Substitutions in a minibinder designed against XoxI

The target is the XoxI protein from Bacillales.

Target sequence: MVNSQEISFTQVPDGTGSSILAKNKAKGMLDVHSPPLRSTYAVAKSSANRLRDYIYARAKTYNGDGSLIKSKSASATKADFIGVKAMNGTSLDDSAIGTHIYKLKGYKTITDQTKASW

Starting binder sequence: EEDDDRLFDEFLSLFDDDDDSDAQFRRNSEEGTAEAFGRFSSDGRRRTARARFRRIDGRWVMTSLEIEQ

The two are predicted to dock like this:
């Protein structure tokens, strides 16, 4: 693992009468890897401290000129972790963007991004 | 934290020497279950790996690994 970005959240209630006694924490992470003599790749991970109704991760890898190389995504219901791997190639000028989505009944949906470069 | 992504990292290590792979992983810690899929090349063939995990006695254990062409 060469580089990573991690972002953290607490989901906010979206309705009247919602309880905030239990904190509903979520985390997004993007790891970029440059293994010796191998293609580079990115791993996007979305995690939560309690089950989410819906959880999603996407990794996109981009050439240094801004063109898309790979896009991989996955989602799950009733889960607290989802992760994906997207290959990039052998270029070292490239970058990656992770997208993280967390849905929980009674709370505002979180959608946010992570970024990293090789 | 480290425990959050250790299972996925272990699964990914199965493809460390492959330049054209992808993978995904999901977990339900309440049920103590997790599942991984990966696509990779072996001996010139594209293959799919599917692994299932369960938490047993506080530890995550791979309970199955299936590989198909």
């Amino acid at each position: 693992m060469v580089n990573s970005q991690e972002i953290s959240f607490t989901q906010v209630p979206d309705g009247t009468g919602s309880s905030i006694l239990a904190k509903n924490k979520a985390k997004g992470m993007l790891d970029v890897h440059s293994p010796p003599l191998r293609s580079t790749y990115a791993v996007a991970k979305s995690s939560a401290n309690r089950l989410r109704d819906y959880i999603y991760a996407r990794a996109k890898t981009y050439n240094g000129d801004g063109s898309l190389i790979k896009s991989k995504s996955a989602s799950a219901t009733k889960a607290d972790f989802i992760g994906v791997k997207a290959m990039n190639g052998t270029s070292l000028d490239d970058s990656a963007i992770g997208t993280h989505i967390y849905k929980l009944k009674g709370y505002k949906t979180i959608t946010d991004q992570t970024k990293a470069s090789w | 934290e480290e425990d959050d992504d250790r299972l996925f990292d272990e699964f990914l290590s199965l493809f460390d020497d492959d330049d054209d792979s992808d993978a995904q992983f999901r977990r339900n810690s309440e049920e103590g279950t997790a599942e991984a899929f990966g696509r990779f090349s072996s001996d010139g063939r594209r293959r799919t790996a599917r692994a299932r995990f369960r938490r047993i006695d506080g530890r995550w254990v791979m309970t199955s690994l299936e590989i198909e062409q």

The structures shown and the effect of every substitution are computed predictions, not measurements.

The starting design is the first reference. The first mutant has alanine in place of Asp22 and valine in place of Arg27, strand residues that form salt bridges with target Lys72 and Asp80, respectively. It ranks worse. Val27 keeps the backbone hydrogen bonds to target Asp80 and Phe81, but both salt bridges vanish, and either loss could be responsible.

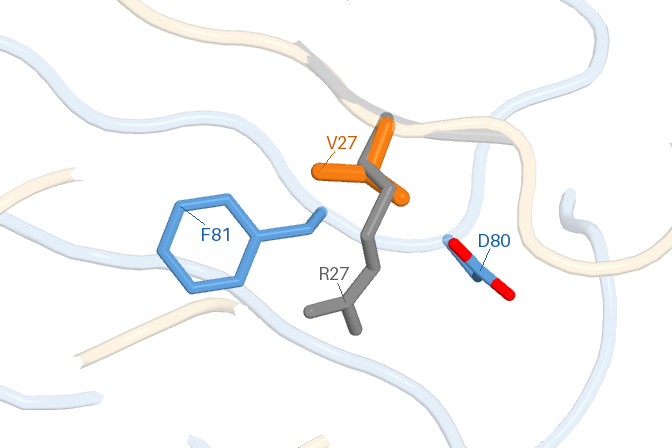
Valine in place of Arg27 near target Asp80 and Phe81, with the old side chain gray, the new one orange and target residues blue. Dashes in these pictures mark polar contacts in a single prediction; the discussion ignores those that don't recur across predictions.

Next, asparagine stands in place of Ala23, whose backbone pairs with target Lys85, and aspartate in place of Glu30, which rests against target Leu51. This mutant ranks far worse. Both contacts persist, and Asn23 also leans on Lys85, but binder Asp19 loses hold of target Ser39. The larger residue at 23 may disturb the nearby loop.

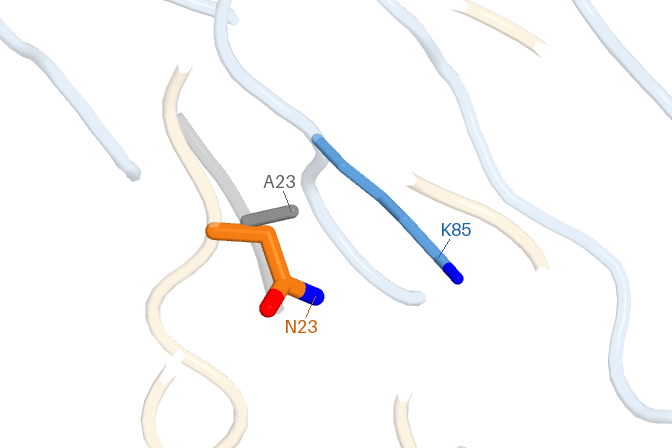
Asparagine in place of Ala23, with target Lys85.

Another mutant puts histidine in place of Phe8 and serine in place of Arg27. From the first helix, Phe8 covers target Val43, Lys45, Phe81, Gly83 and Val84, while Arg27 pairs with target Asp80. The ranking is far worse. His8 reaches neither valine, and Ser27 offers Asp80 only an uncharged partner. A polar ring probably suits this largely nonpolar patch poorly.

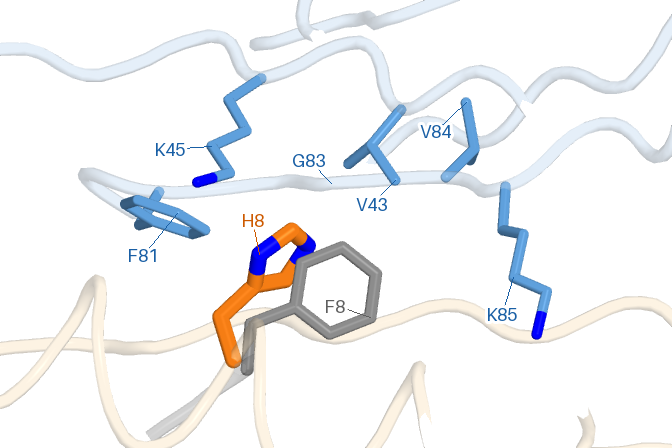
Histidine in place of Phe8, with target Val43, Lys45, Phe81, Gly83, Val84 and Lys85.

In the binder loop, serine goes in place of Asp19, which touches target Arg38 and Ser39, and valine in place of Ser21, which hydrogen-bonds to target Lys85. The pair ranks worse. Both new residues only graze the target, and binder Asp9 loses its salt bridge with target Lys45. The loop's polar contacts may help seat the helix.

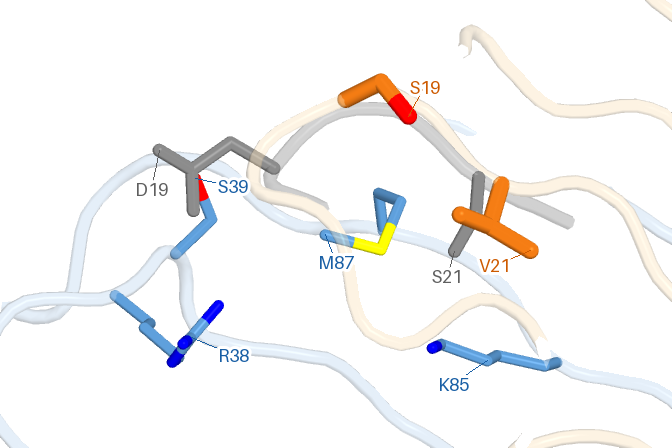
Serine in place of Asp19 and valine in place of Ser21, with target Arg38, Ser39, Lys85 and Met87.

A triple mutant has serine in place of Asp4, proline in place of Phe25 and phenylalanine in place of Glu30. Asp4 and Phe25 contact target Phe81, the Phe25 backbone bonds to target Gly83, and Glu30 meets target Leu51. It ranks far worse, and no reliable model of the complex emerges. Proline lacks an amide hydrogen and plausibly breaks the strand pairing, although its effect is not isolated.

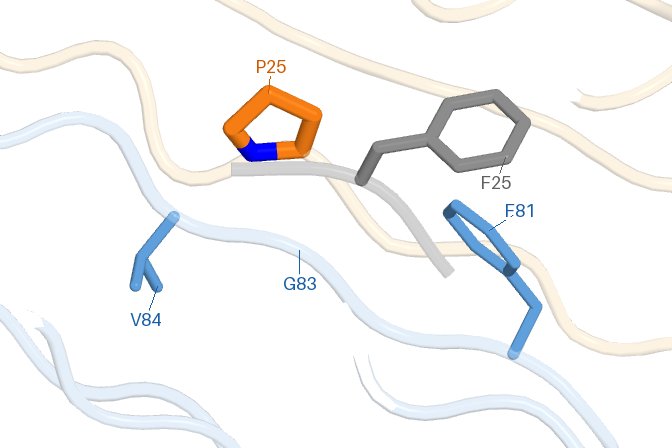
Proline in place of Phe25, with target Phe81, Gly83 and Val84.

With leucine in place of Arg26, which lies against target Ala76, and glutamine in place of Ser29, which hydrogen-bonds to target Asp80, the design ranks worse. Leu26 still touches Ala76, but Gln29 retains only the backbone bond. Serine's short hydroxyl side chain may be better placed to reach the carboxylate.

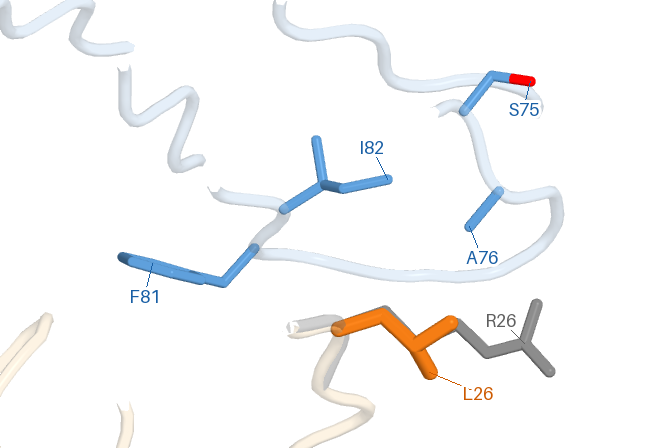
Leucine in place of Arg26, with target Ser75, Ala76, Phe81 and Ile82.

Methionine in place of Phe8, on the nonpolar patch, is combined with phenylalanine in place of Asn28, which touches target Leu51 and bonds to the target Lys78 backbone. The mutant ranks worse. Met8 covers the same residues, but Phe28 trades both contacts for one with target Ala79. The lost hydrogen bond or methionine's flexibility could account for the decline.

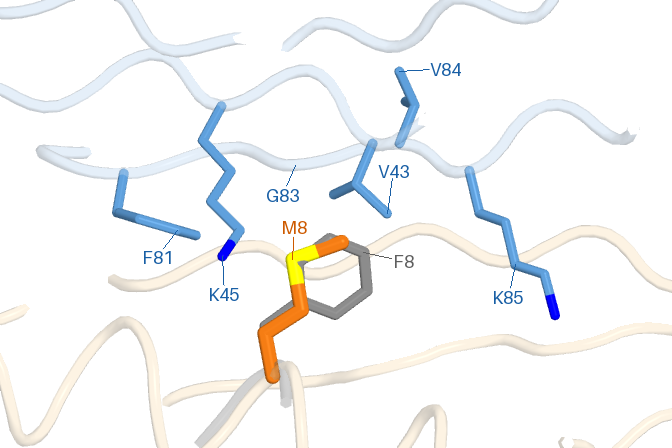
Methionine in place of Phe8, with target Val43, Lys45, Phe81, Gly83, Val84 and Lys85.

Serine is then tried in place of Ala23, the backbone partner of target Lys85, with valine in place of Glu30, beside target Leu51. The result ranks worse. The contacts are unchanged and offer no explanation.

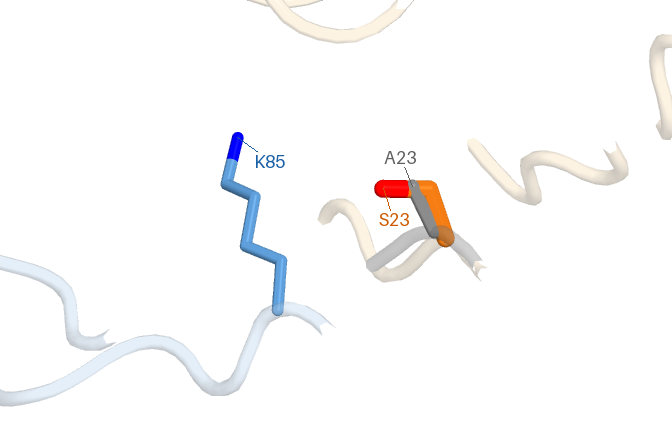
Serine in place of Ala23, with target Lys85.

The following mutant carries lysine in place of Leu12, which sits against target Val43 and Lys85, and serine in place of Asn28, the partner of target Leu51 and Lys78. It ranks far worse. Lys12 keeps leucine's neighbors but brings a positive charge near target Lys45, while Ser28 keeps the hydrogen bond and loses Leu51. Repulsion and reduced packing may both contribute.

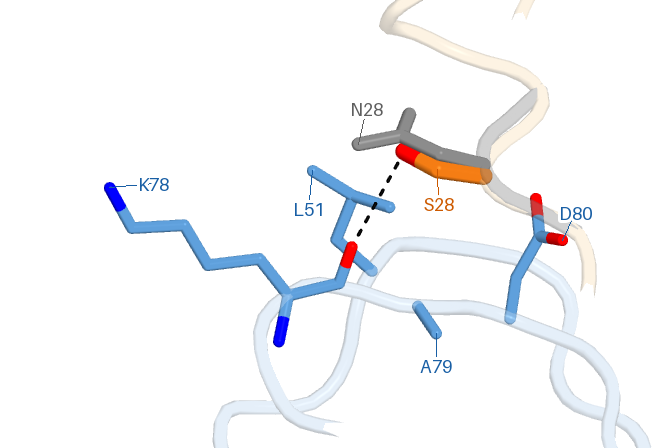
Serine in place of Asn28, with target Leu51, Lys78, Ala79 and Asp80.

Alanine in place of Arg26, next to target Ala76, comes with tyrosine in place of Phe53, which has no lasting target contact. This mutant ranks better and becomes the reference. Ala26 merely brushes the target and Tyr53 stays clear, but binder Asp17 gains a salt bridge with target Arg38, and binder Gln24 a hydrogen bond with target Lys72. Removing a long cation may help on this lysine-rich face, though Tyr53 could act through the fold.

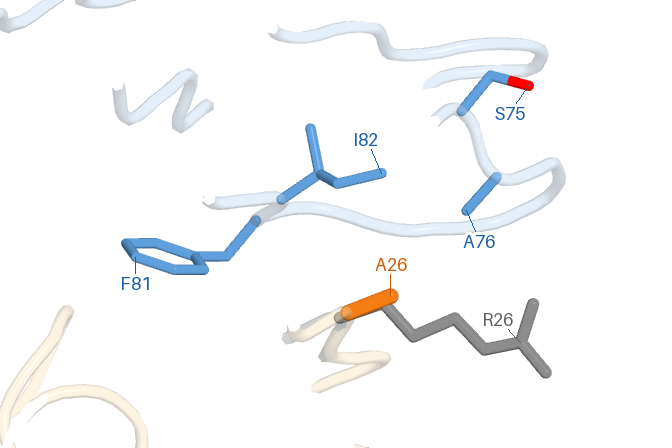
Alanine in place of Arg26, with target Ser75, Ala76, Phe81 and Ile82.

Near the start of the helix, proline goes in place of Asp4 and serine in place of Asp5. In the reference both touch target Phe81, and Asp5 forms a salt bridge with target Lys45. The mutant ranks better, and both substitutions are carried forward. Pro4 stays on Phe81, Ser5 hydrogen-bonds to Lys45, and binder Asp16 and Asp17 gain salt bridges with target Arg38 and Lys85, respectively. Proline may suit both the helix start and its aromatic neighbor.

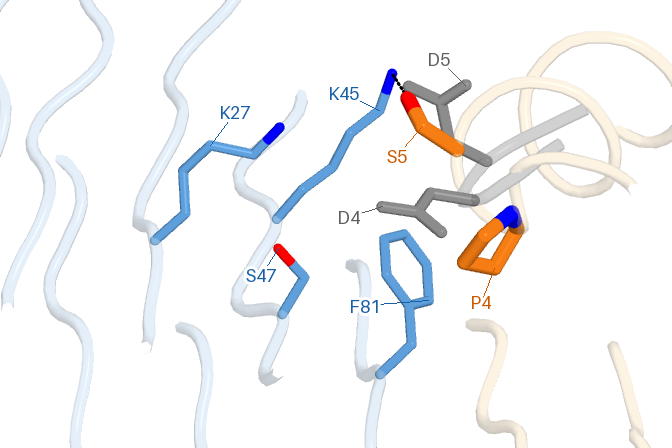
Proline in place of Asp4 and serine in place of Asp5, with target Lys27, Lys45, Ser47 and Phe81.

The strand next receives glutamine in place of Ala23, methionine in place of Ala26 and serine in place of Arg27. The old residues pair with target Lys85, skim target Ala76 and form a salt bridge with target Asp80, respectively. The combination ranks far worse. Gln23 adds a hydrogen bond, Met26 presses on Ala76, and Ser27 keeps a hydrogen bond without the charge. Added contacts evidently do not ensure a gain, perhaps because positions 23 and 26 prefer small residues.

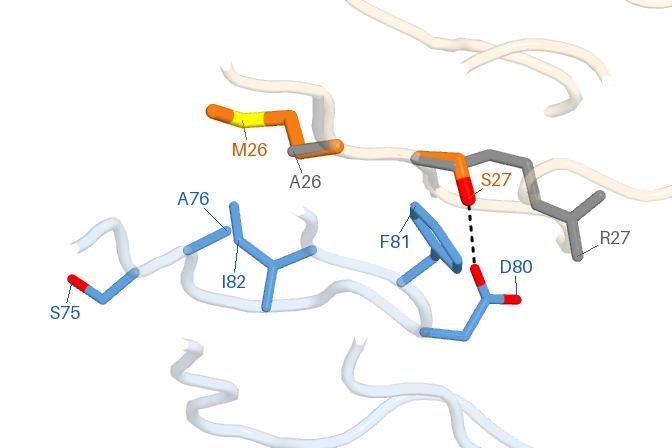
Serine in place of Arg27 and methionine in place of Ala26, with target Ser75, Ala76, Asp80, Phe81 and Ile82.

A further mutant has valine in place of Pro4, on target Phe81, leucine in place of Asp18, which grazes target Met87, and histidine in place of Asp19, which bonds to target Ser39. It ranks far worse. Val4 and Leu18 keep those contacts, but the Ser39 bond disappears and binder Asp17 releases target Lys85. Losing two acidic residues probably weakens the loop's predicted attraction to this basic region.

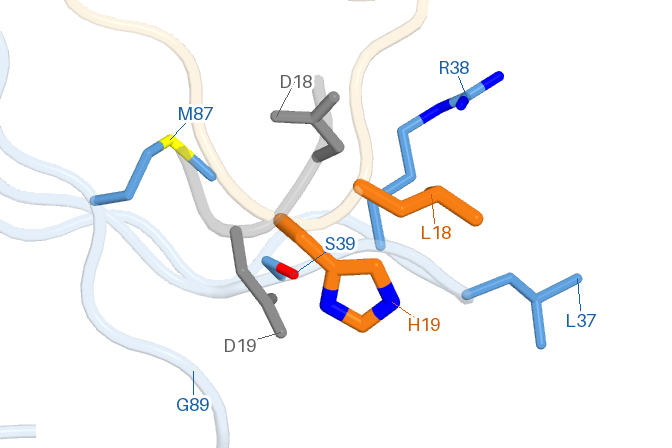
Histidine in place of Asp19 and leucine in place of Asp18, with target Arg38, Ser39 and Met87.

Valine is placed at two positions: in place of Ser21, now against target Met87, and in place of Arg27, paired with target Asp80. The ranking is essentially unchanged, and the reference stands. Val21 rests on target Lys85, and Val27 on target Phe81 with its backbone bonds intact. The Asp80 salt bridge seems dispensable, possibly offset by this packing.

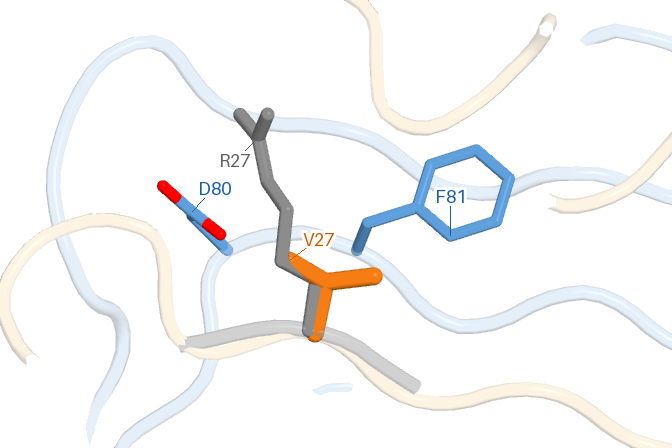
Valine in place of Arg27, with target Asp80 and Phe81.

Phenylalanine in place of Pro4, on target Phe81, and leucine in place of Glu30, on target Leu51, give a mutant that ranks far worse. Both contacts survive, but binder Ser5 loses its packing against target Lys45 and Phe81. The bulky ring may displace the helix, or the lost negative charge may matter.

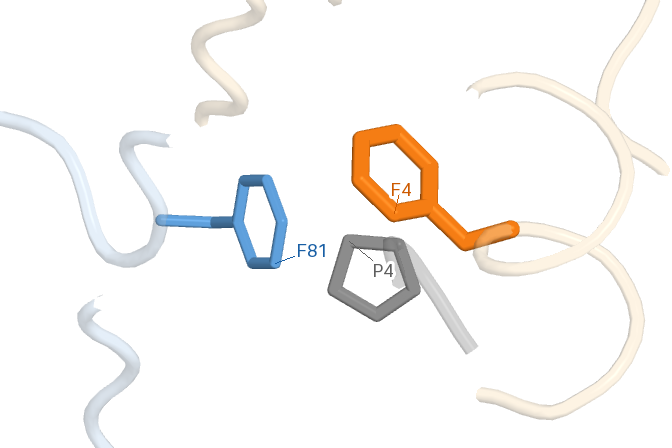
Phenylalanine in place of Pro4, with target Phe81.

Lysine in place of Ser5 and valine in place of Asp19 change residues that hydrogen-bond to target Lys45 and Ser39, respectively. This design ranks far worse. Both bonds disappear, Lys5 lies against Lys45, and Val19 hardly reaches the target. Each substitution makes the binder less negative near a basic residue, a likely disadvantage.

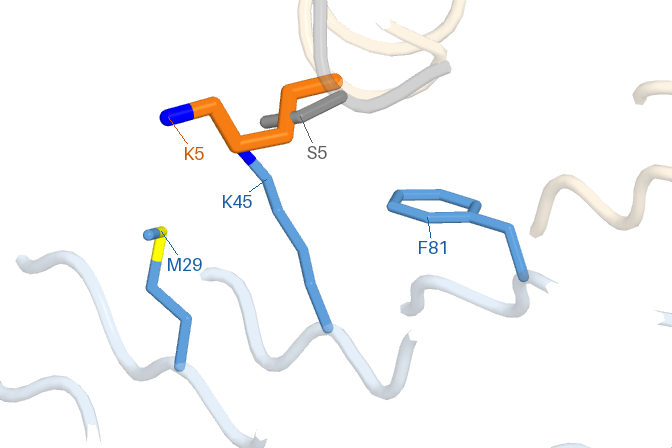
Lysine in place of Ser5, with target Met29, Lys45 and Phe81.

Asparagine in place of Glu1 and glycine in place of Ala36, neither in regular contact with the target, accompany valine in place of Arg27, the partner of target Asp80. The mutant ranks better and becomes the reference. Val27 again packs against Phe81, and binder Asp19 regains contact with target Arg38 and the Ser39 backbone. Valine suits a strand, but its earlier results were mixed, so Asn1 and Gly36, though still off the interface, may contribute.

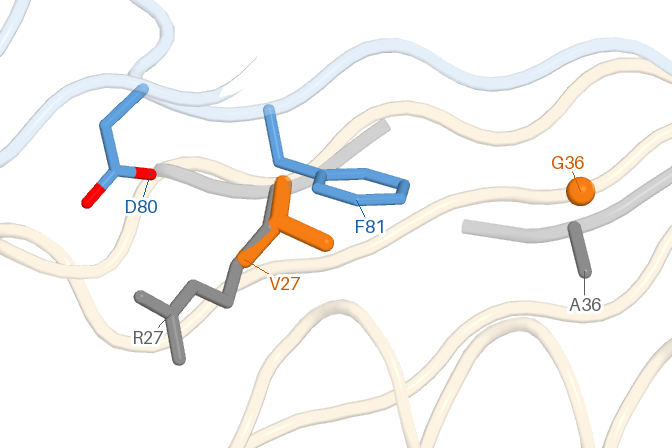
Valine in place of Arg27 and glycine in place of Ala36, with target Asp80 and Phe81.

This last mutant is the best overall and ranks far better than the start, with a confidently predicted interface. It carries Asn1, Pro4, Ser5, Ala26, Val27, Gly36 and Tyr53.

Final binder sequence: NEDPSRLFDEFLSLFDDDDDSDAQFAVNSEEGTAEGFGRFSSDGRRRTARARYRRIDGRWVMTSLEIEQ

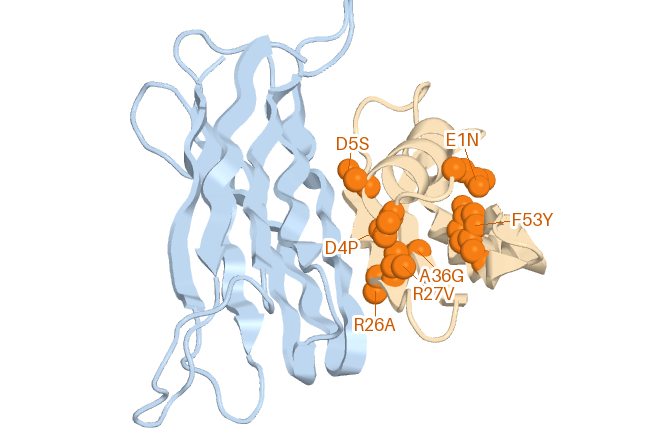
The final complex, with the target pale blue, the binder pale orange and the substituted side chains as orange spheres.

The predictions favor a binder strand whose backbone at positions 23, 25 and 27 pairs with target Lys85, Gly83, Phe81 and Asp80, with alanine at 23 and 26, phenylalanine at 25 and valine at 27. Beside it, binder Pro4, Phe8 and Leu12 cover the nonpolar patch around target Phe81 and Val43. Acidic or small polar binder residues meet the surrounding charges: Ser5 and Asp9 at target Lys45, Asp17 and Asp19 at target Arg38, and Asp22 at target Lys72. Binder Asn28, Ser29 and Glu30 hold the strand's far end against target Lys78, Asp80 and Leu51.

The predictions disfavor proline within the paired strand, lysine near target Lys45, histidine at position 8, larger residues at 23 and 26, and replacement of binder Pro4, Asp19 or Glu30. Every mutant combines substitutions, so these preferences remain inferences.